Designing a minibinder against human intraflagellar transport protein 22 homolog

The starting design was a 65-residue minibinder with three helices, two of which lay against the target, human intraflagellar transport protein 22 homolog.

Target sequence: MLKAKILFVGPCESGKTVLANFLTESSDITEYSPTQGVRILEFENPHVTSNNKGTGCEFELWDCGGDAKFESCWPALMKDAHGVVIVFNADIPSHRKEMEMWYSCFVQQPSLQDTQCMLIAHHKPGSGDDKGSLSLSPPLNKLKLVHSNLEDDPEEIRMEFIKYLKSIINSMSESRDREEMSIMT

Starting design: SEAERRLLELMDRPYEFVVGSLKDQPRKLLELAENAVEVMRENPEFAPYVTEEMAEEFLDRVRNR

This is the structural model for those sequences.
Amino acid sequence: MLKAKILFVGPCESGKTVLANFLTESSDITEYSPTQGVRILEFENPHVTSNNKGTGCEFELWDCGGDAKFESCWPALMKDAHGVVIVFNADIPSHRKEMEMWYSCFVQQPSLQDTQCMLIAHHKPGSGDDKGSLSLSPPLNKLKLVHSNLEDDPEEIRMEFIKYLKSIINSMSESRDREEMSIMT
Amino acid sequence: SEAERRLLELMDRPYEFVVGSLKDQPRKLLELAENAVEVMRENPEFAPYVTEEMAEEFLDRVRNR
């Protein structure tokens, strides 16, 4: 049984908590509080299974507070994480400037592979459809970037999240299969 | 020492907010506390001050909430 730990991080007011509820199909729809430190959602997705064994995969989504006062906690939150999703509000220019810090803290310093990281540009309800104007500076422009608009096209981000989870599970399954082959010999 | 005092402040202050958010998930809270100890042992600035006694005391406070 594979169990993957995925962090949800990003600036305050990114819509991170709403996205986390939507993507995990959580019935606990609570507005994110700035004083809340972390929320852990356990879930399964029927479209994501372990290779070669047909067993279900379990996931933990760690919805982490975006306030800088939690910065000293971030290394402990990241420990043993298999992936990171960085959420920002596409309509807030300061969020784009903050993205270099989030990438540094959650991808570069922990030495995650870029394929373990997905970026979500969240669009506010009623903000329009201007997806093509967003551009991120290197090295962020090499990461997978997905746009999220829960009023206009909620299934787009759901499908991309499933692809992301599959990528994480496949990487973990390959490493585990190698270890099992080594032990059996 | 000043490094030891700073370590204690860093471990207490930010984890107050996290402890409150995980009050209904005591196993996850303990997991996070164990991660914090490991991270600080890996930090050369704090590693000399993260003794087995200090780590056990910290984890006991988490368990007995």

All structures and binding outcomes described here were predicted by a model, not measured.

On binder helix 1, Pro14 and Phe17 touched target Cys73 and Phe70, while Ser21 hydrogen-bonded to the backbone of target Val38, in a strand. On helix 2, Leu32, Asn35 and Val39 covered the target's helical stretch from Pro75 to Leu77. Salt bridges flanked this patch, joining binder Lys28 to target Glu42 and Glu60, and binder Glu42 to target Lys79. Every swap below was made in the binder, on the running best.

1. Pro14 to Asn, Val18 to Thr and Met54 to Arg gave a large predicted gain and became the running best. Asn14 touched target Cys73 as proline had, and positions 18 and 54 had no steady target contact before or after. Helix 1 nevertheless engaged more fully: Leu10 reached target Ser72, Arg13 met Cys73, and Glu16 formed a salt bridge with Lys69. Proline lacks a backbone amide hydrogen, so replacing it may have let the helix settle, though this step did not separate the swaps.

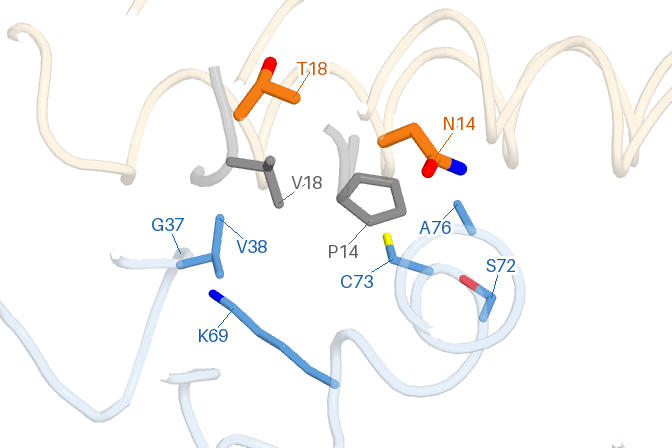
Pro14 to Asn and Val18 to Thr near target Val38, Ser72 and Cys73, with old side chains gray, new ones orange and target residues blue. Only one of the repeated predictions is pictured each time, with dashes for its possible hydrogen bonds; the text goes by what most predictions agree on, which may be fewer bonds.

2. With Glu16 to Tyr, Phe17 to Ser and Ala36 to Leu, predicted affinity fell sharply. The model could no longer place the binder reliably. Phe17 had nestled among target Gly37, Val38, Phe70, Cys73 and Leu77, a largely nonpolar pocket that serine could hardly fill. Losing the charge that paired with target Lys69, or crowding target Ala76 with leucine, may also have contributed.

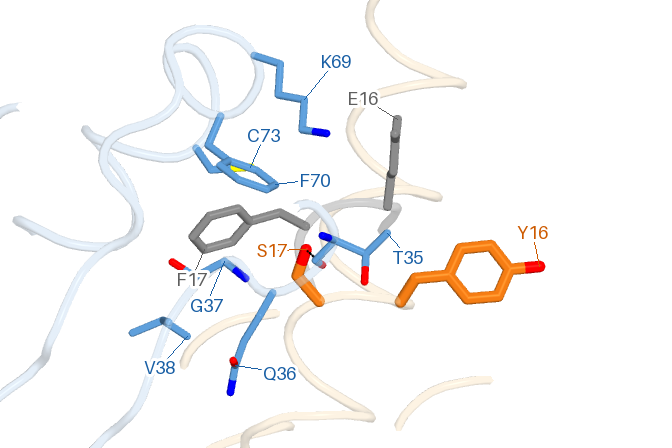
Phe17 to Ser and Glu16 to Tyr, with target Val38, Lys69, Phe70 and Cys73.

3. Ser21 to Tyr was expected to make a weaker binder. Tyrosine spread across target Tyr32 and Gln36 through Arg39, hydrogen-bonding to Arg39, but gave up serine's bond to the Val38 backbone. Broader contact apparently did not make up for a small, well-placed hydroxyl.

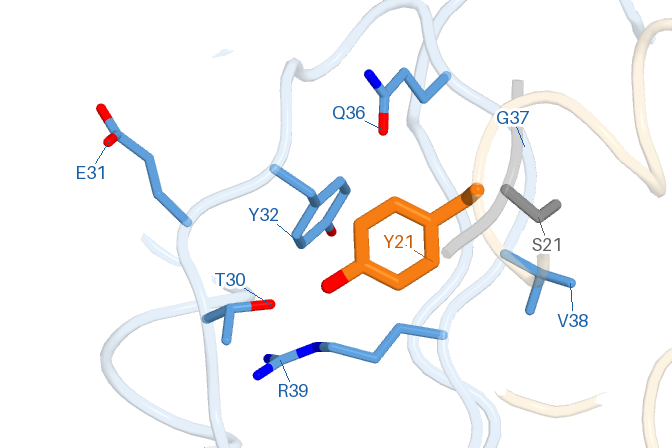
Ser21 to Tyr beside target Tyr32, Gln36, Val38 and Arg39.

4. Phe17 to Lys, Lys28 to Asn and Glu42 to Tyr brought a large predicted loss, leaving no dependable bound structure. Together they put a charge where the phenyl ring had sat and removed the partners of target Glu60 and Lys79. Any of these changes could have been costly.

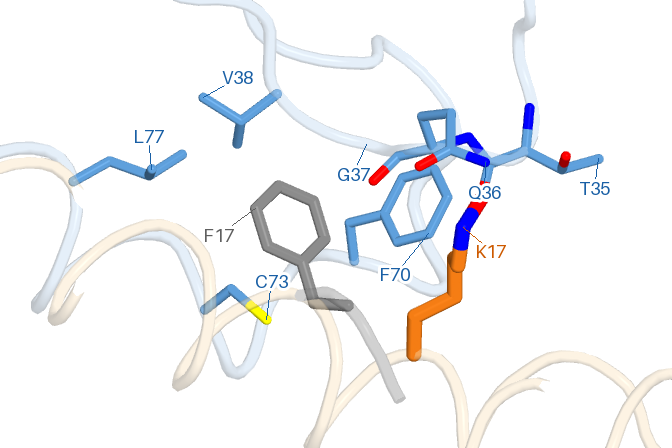
Phe17 to Lys among target Val38, Phe70, Cys73 and Leu77.

5. Ser21 to Ile lowered predicted affinity. Isoleucine still touched target Val38 but had no hydroxyl to offer its backbone, and binder Phe17 and Leu32 both lost contact with target Leu77. As with tyrosine, the result suggested that serine's size and hydrogen bond suited this strand.

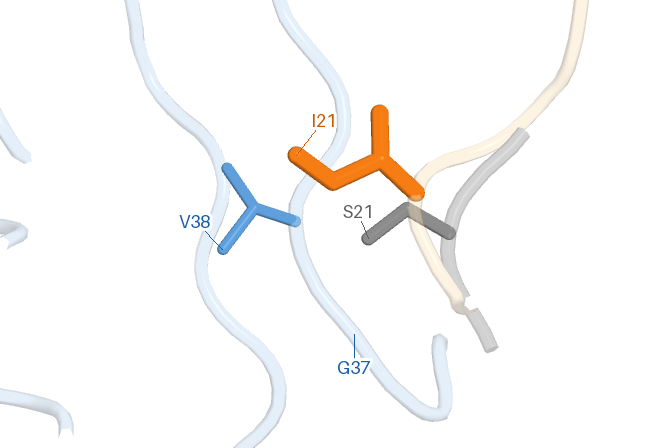
Ser21 to Ile against target Gly37 and Val38.

6. Phe17 to Trp produced a predicted loss. The larger ring kept most of the pocket contacts but lost target Val38, and binder Glu16 lost its salt bridge to target Lys69. The pocket seemed to select for shape as well as aromatic character.

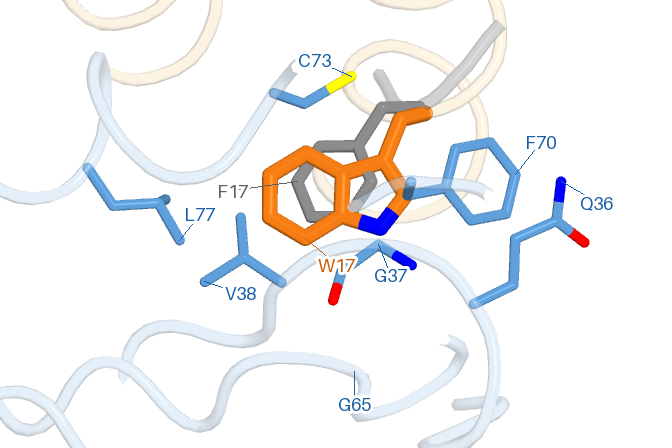
Phe17 to Trp, with target Gly37, Val38, Phe70, Cys73 and Leu77.

7. After Lys28 to Trp, the design was expected to be a much weaker binder, and its placement became uncertain. Lysine had laid its flexible chain on target Ile40 and paired its charge with Glu60. A bulky, neutral ring probably could not fill both roles.

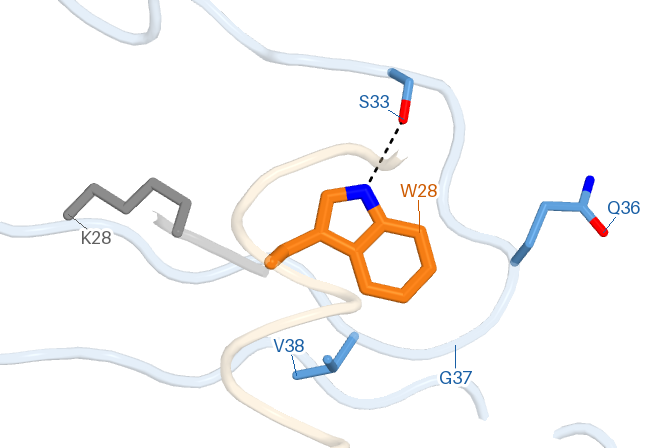
Lys28 to Trp, with the old binder laid onto the new pose near target Ser33, Gln36, Gly37 and Val38.

8. Arg13 to Glu, Asn14 to Phe and Arg61 to Lys reduced predicted affinity. Arg13 had hydrogen-bonded to the backbone of target Lys69 and leaned on Phe70 and Cys73, whereas glutamate only bonded to Ser72. Position 14 still touched target Cys73, and position 61 stayed off the interface. The salt bridge from binder Glu16 also disappeared. Losing arginine's reach was a plausible cause, but it was not tested alone.

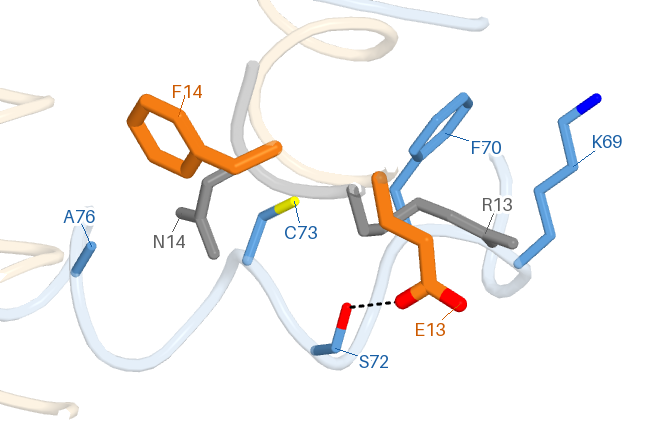
Arg13 to Glu and Asn14 to Phe near target Lys69, Phe70, Ser72 and Cys73.

9. Asn14 to Trp led to a large predicted loss. Tryptophan kept target Cys73 and added Ala76, while farther away binder Gln25 lost its hydrogen bond to the backbone of target Ile40. The ring may have shifted the binder, but the contacts did not clearly explain so large a drop.

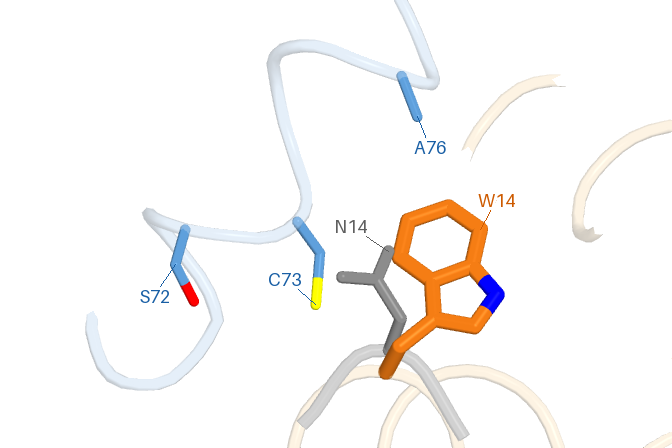
Asn14 to Trp beside target Ser72, Cys73 and Ala76.

10. Asn14 to Pro sent predicted affinity steeply down, and no reliable complex emerged. This restored the starting residue beside target Cys73 while keeping binder Thr18 and Arg54, so it supported a role for position 14 in the first step's gain. Since both residues had been able to touch Cys73, the difference probably lay in proline's constraint on the backbone.

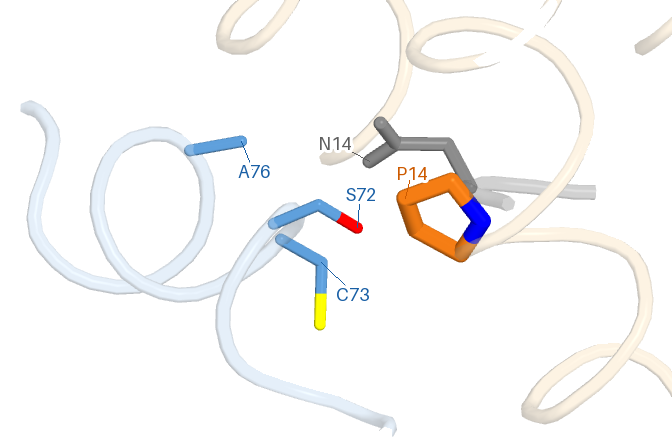
Asn14 to Pro, with target Ser72, Cys73 and Ala76.

11. Leu22 to Tyr, Glu38 to Asp and Val39 to Lys were expected to weaken binding greatly. The old side chains had met target Tyr32 and Arg39, Lys79, and Pro75, respectively, but the new ones could not be placed with confidence. Extra bulk, a shorter reach to Lys79, or a new positive charge near that lysine could each have hurt.

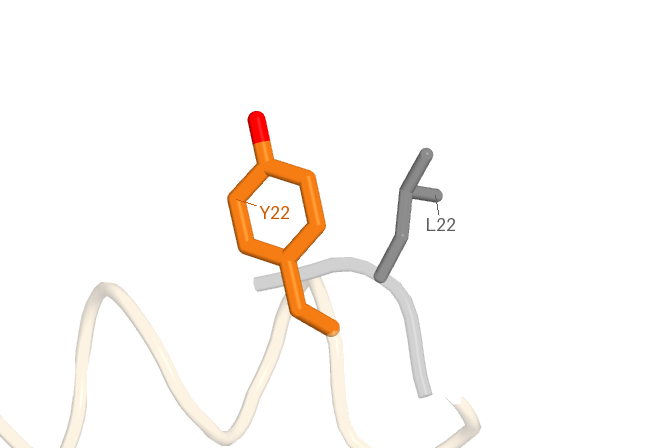
Leu22 to Tyr, with the old binder laid onto the new pose and no target residue close enough to draw.

12. Phe17 to Val, Asn35 to Gln and Ala36 to Trp caused a large predicted loss, with the binding mode unresolved. Valine may have underfilled the pocket by target Phe70, while the other swaps added bulk near target Ala76, which alanine had only grazed. Their separate effects remained unknown.

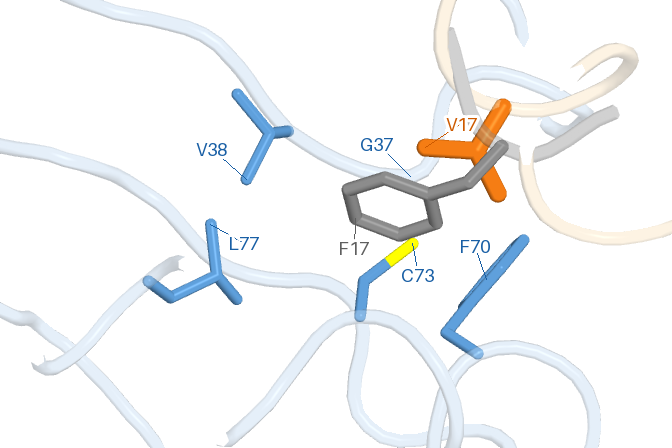
Phe17 to Val among target Val38, Phe70, Cys73 and Leu77.

13. Glu31 to Ile left predicted affinity about the same and was not kept. Glutamate had only brushed target Trp62, and isoleucine found no steady partner. A nonpolar side chain at this spot on helix 2 seemed to offer little.

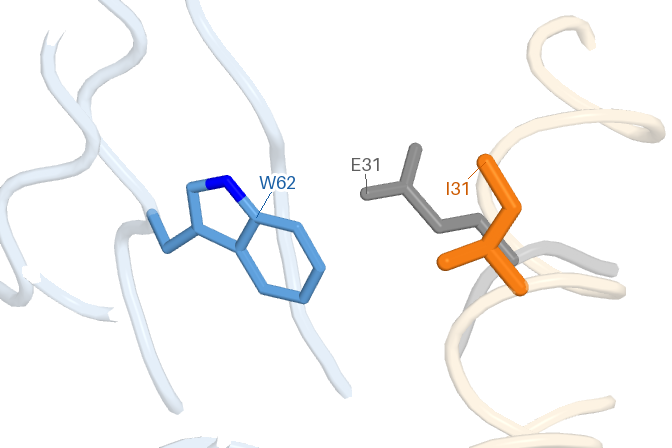
Glu31 to Ile near target Trp62.

14. Asn35 to Ile yielded a slight predicted gain and was carried into the running best. Isoleucine stayed against target Ala76 and Lys79 but gave up the hydrogen bond to the Ala76 backbone. Nonpolar contact with the alanine methyl and the lysine's carbon chain may have just outweighed that bond.

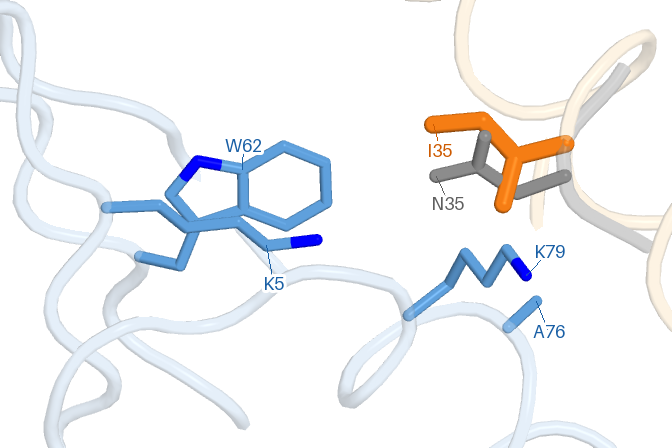
Asn35 to Ile, with target Trp62, Ala76 and Lys79.

15. With Leu30 to Met, Glu31 to Arg and Phe46 to Tyr, predicted affinity rose, and all three joined the running best. Positions 30 and 46 had no steady target contact in either form. Glu31 had faced the like charge of target Glu60, and arginine made a salt bridge there, despite lying near target Lys3. Since merely removing the acid in step 13 had changed little, the new pairing was the likeliest explanation, although it was not isolated.

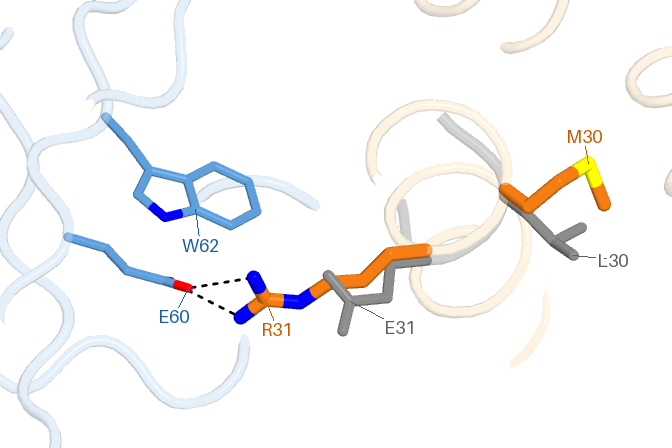
Glu31 to Arg and Leu30 to Met near target Glu60 and Trp62.

16. Leu22 to Val was expected to give a weaker binder. Leucine had only skimmed target Val38 and Ile40, while valine rested on Arg39, and binder Arg13 lost contact with target Lys69. These shifts gave no clear explanation, though valine's branching close to the backbone may have suited helix 1 less well.

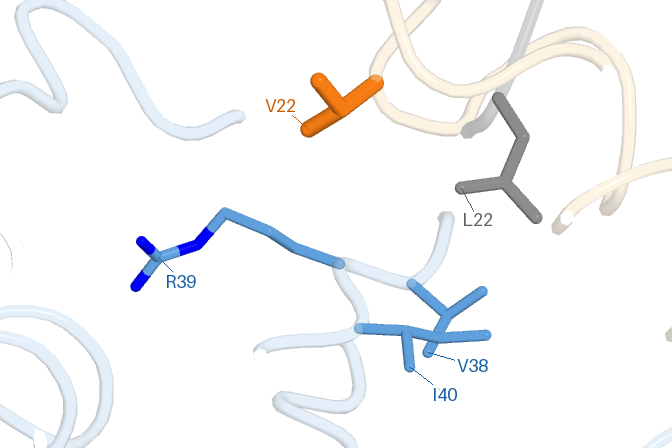
Leu22 to Val beside target Val38, Arg39 and Ile40.

17. Leu10 to Ser made no appreciable difference to predicted affinity, so leucine stayed. Its contact with target Ser72 dwindled to a light touch, while binder Arg27 gained a salt bridge with target Glu42. Either the leucine contact mattered little or changes elsewhere offset it.

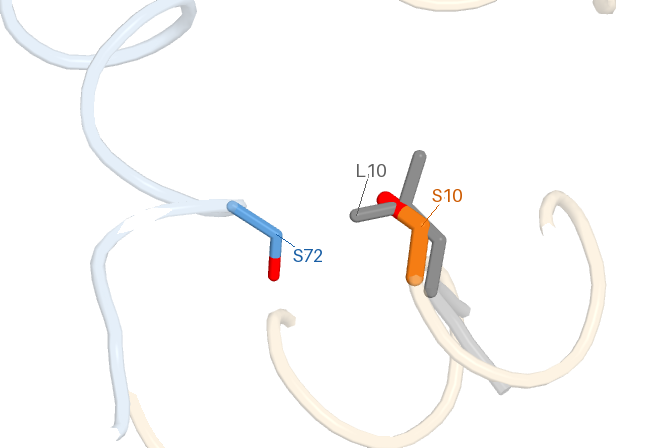
Leu10 to Ser next to target Ser72.

The overall best was the design from step 15, expected to be a much stronger binder than the start, with a confidently modelled interface. It carried Asn14, Thr18, Met30, Arg31, Ile35, Tyr46 and Arg54.

Final design: SEAERRLLELMDRNYEFTVGSLKDQPRKLMRLAEIAVEVMRENPEYAPYVTEERAEEFLDRVRNR

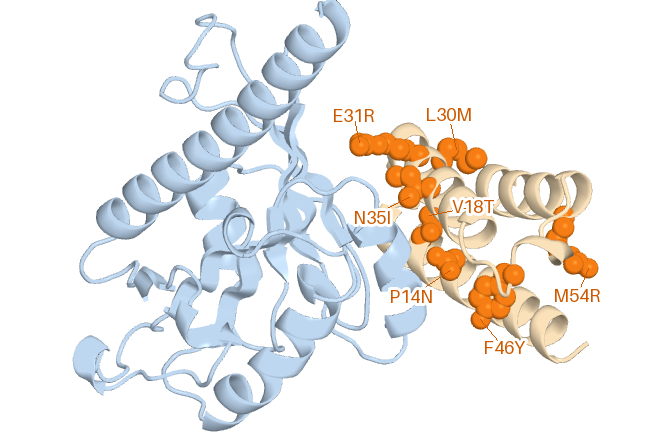
The whole final complex, with the target pale blue, the binder pale orange and side chains that differ from the start as orange spheres.

On binder helix 1, the predictions favored phenylalanine at 17 for the pocket around target Phe70, serine at 21 for the backbone of target Val38, and asparagine at 14 beside target Cys73. Binder Arg13 and Glu16 supported these by engaging the target's Lys69 loop, and leucine was preferred to valine at 22.

On helix 2, they favored lysine at 28 against target Ile40, probably arginine at 31 opposite target Glu60, and, slightly, isoleucine at 35 on target Ala76. Binder Val39 covered target Pro75, and glutamates at 38 and 42 paired with target Lys79, though none of these three was varied alone. The predictions argued against proline or tryptophan at 14, replacing Phe17, enlarging Ser21 and putting tryptophan at 28.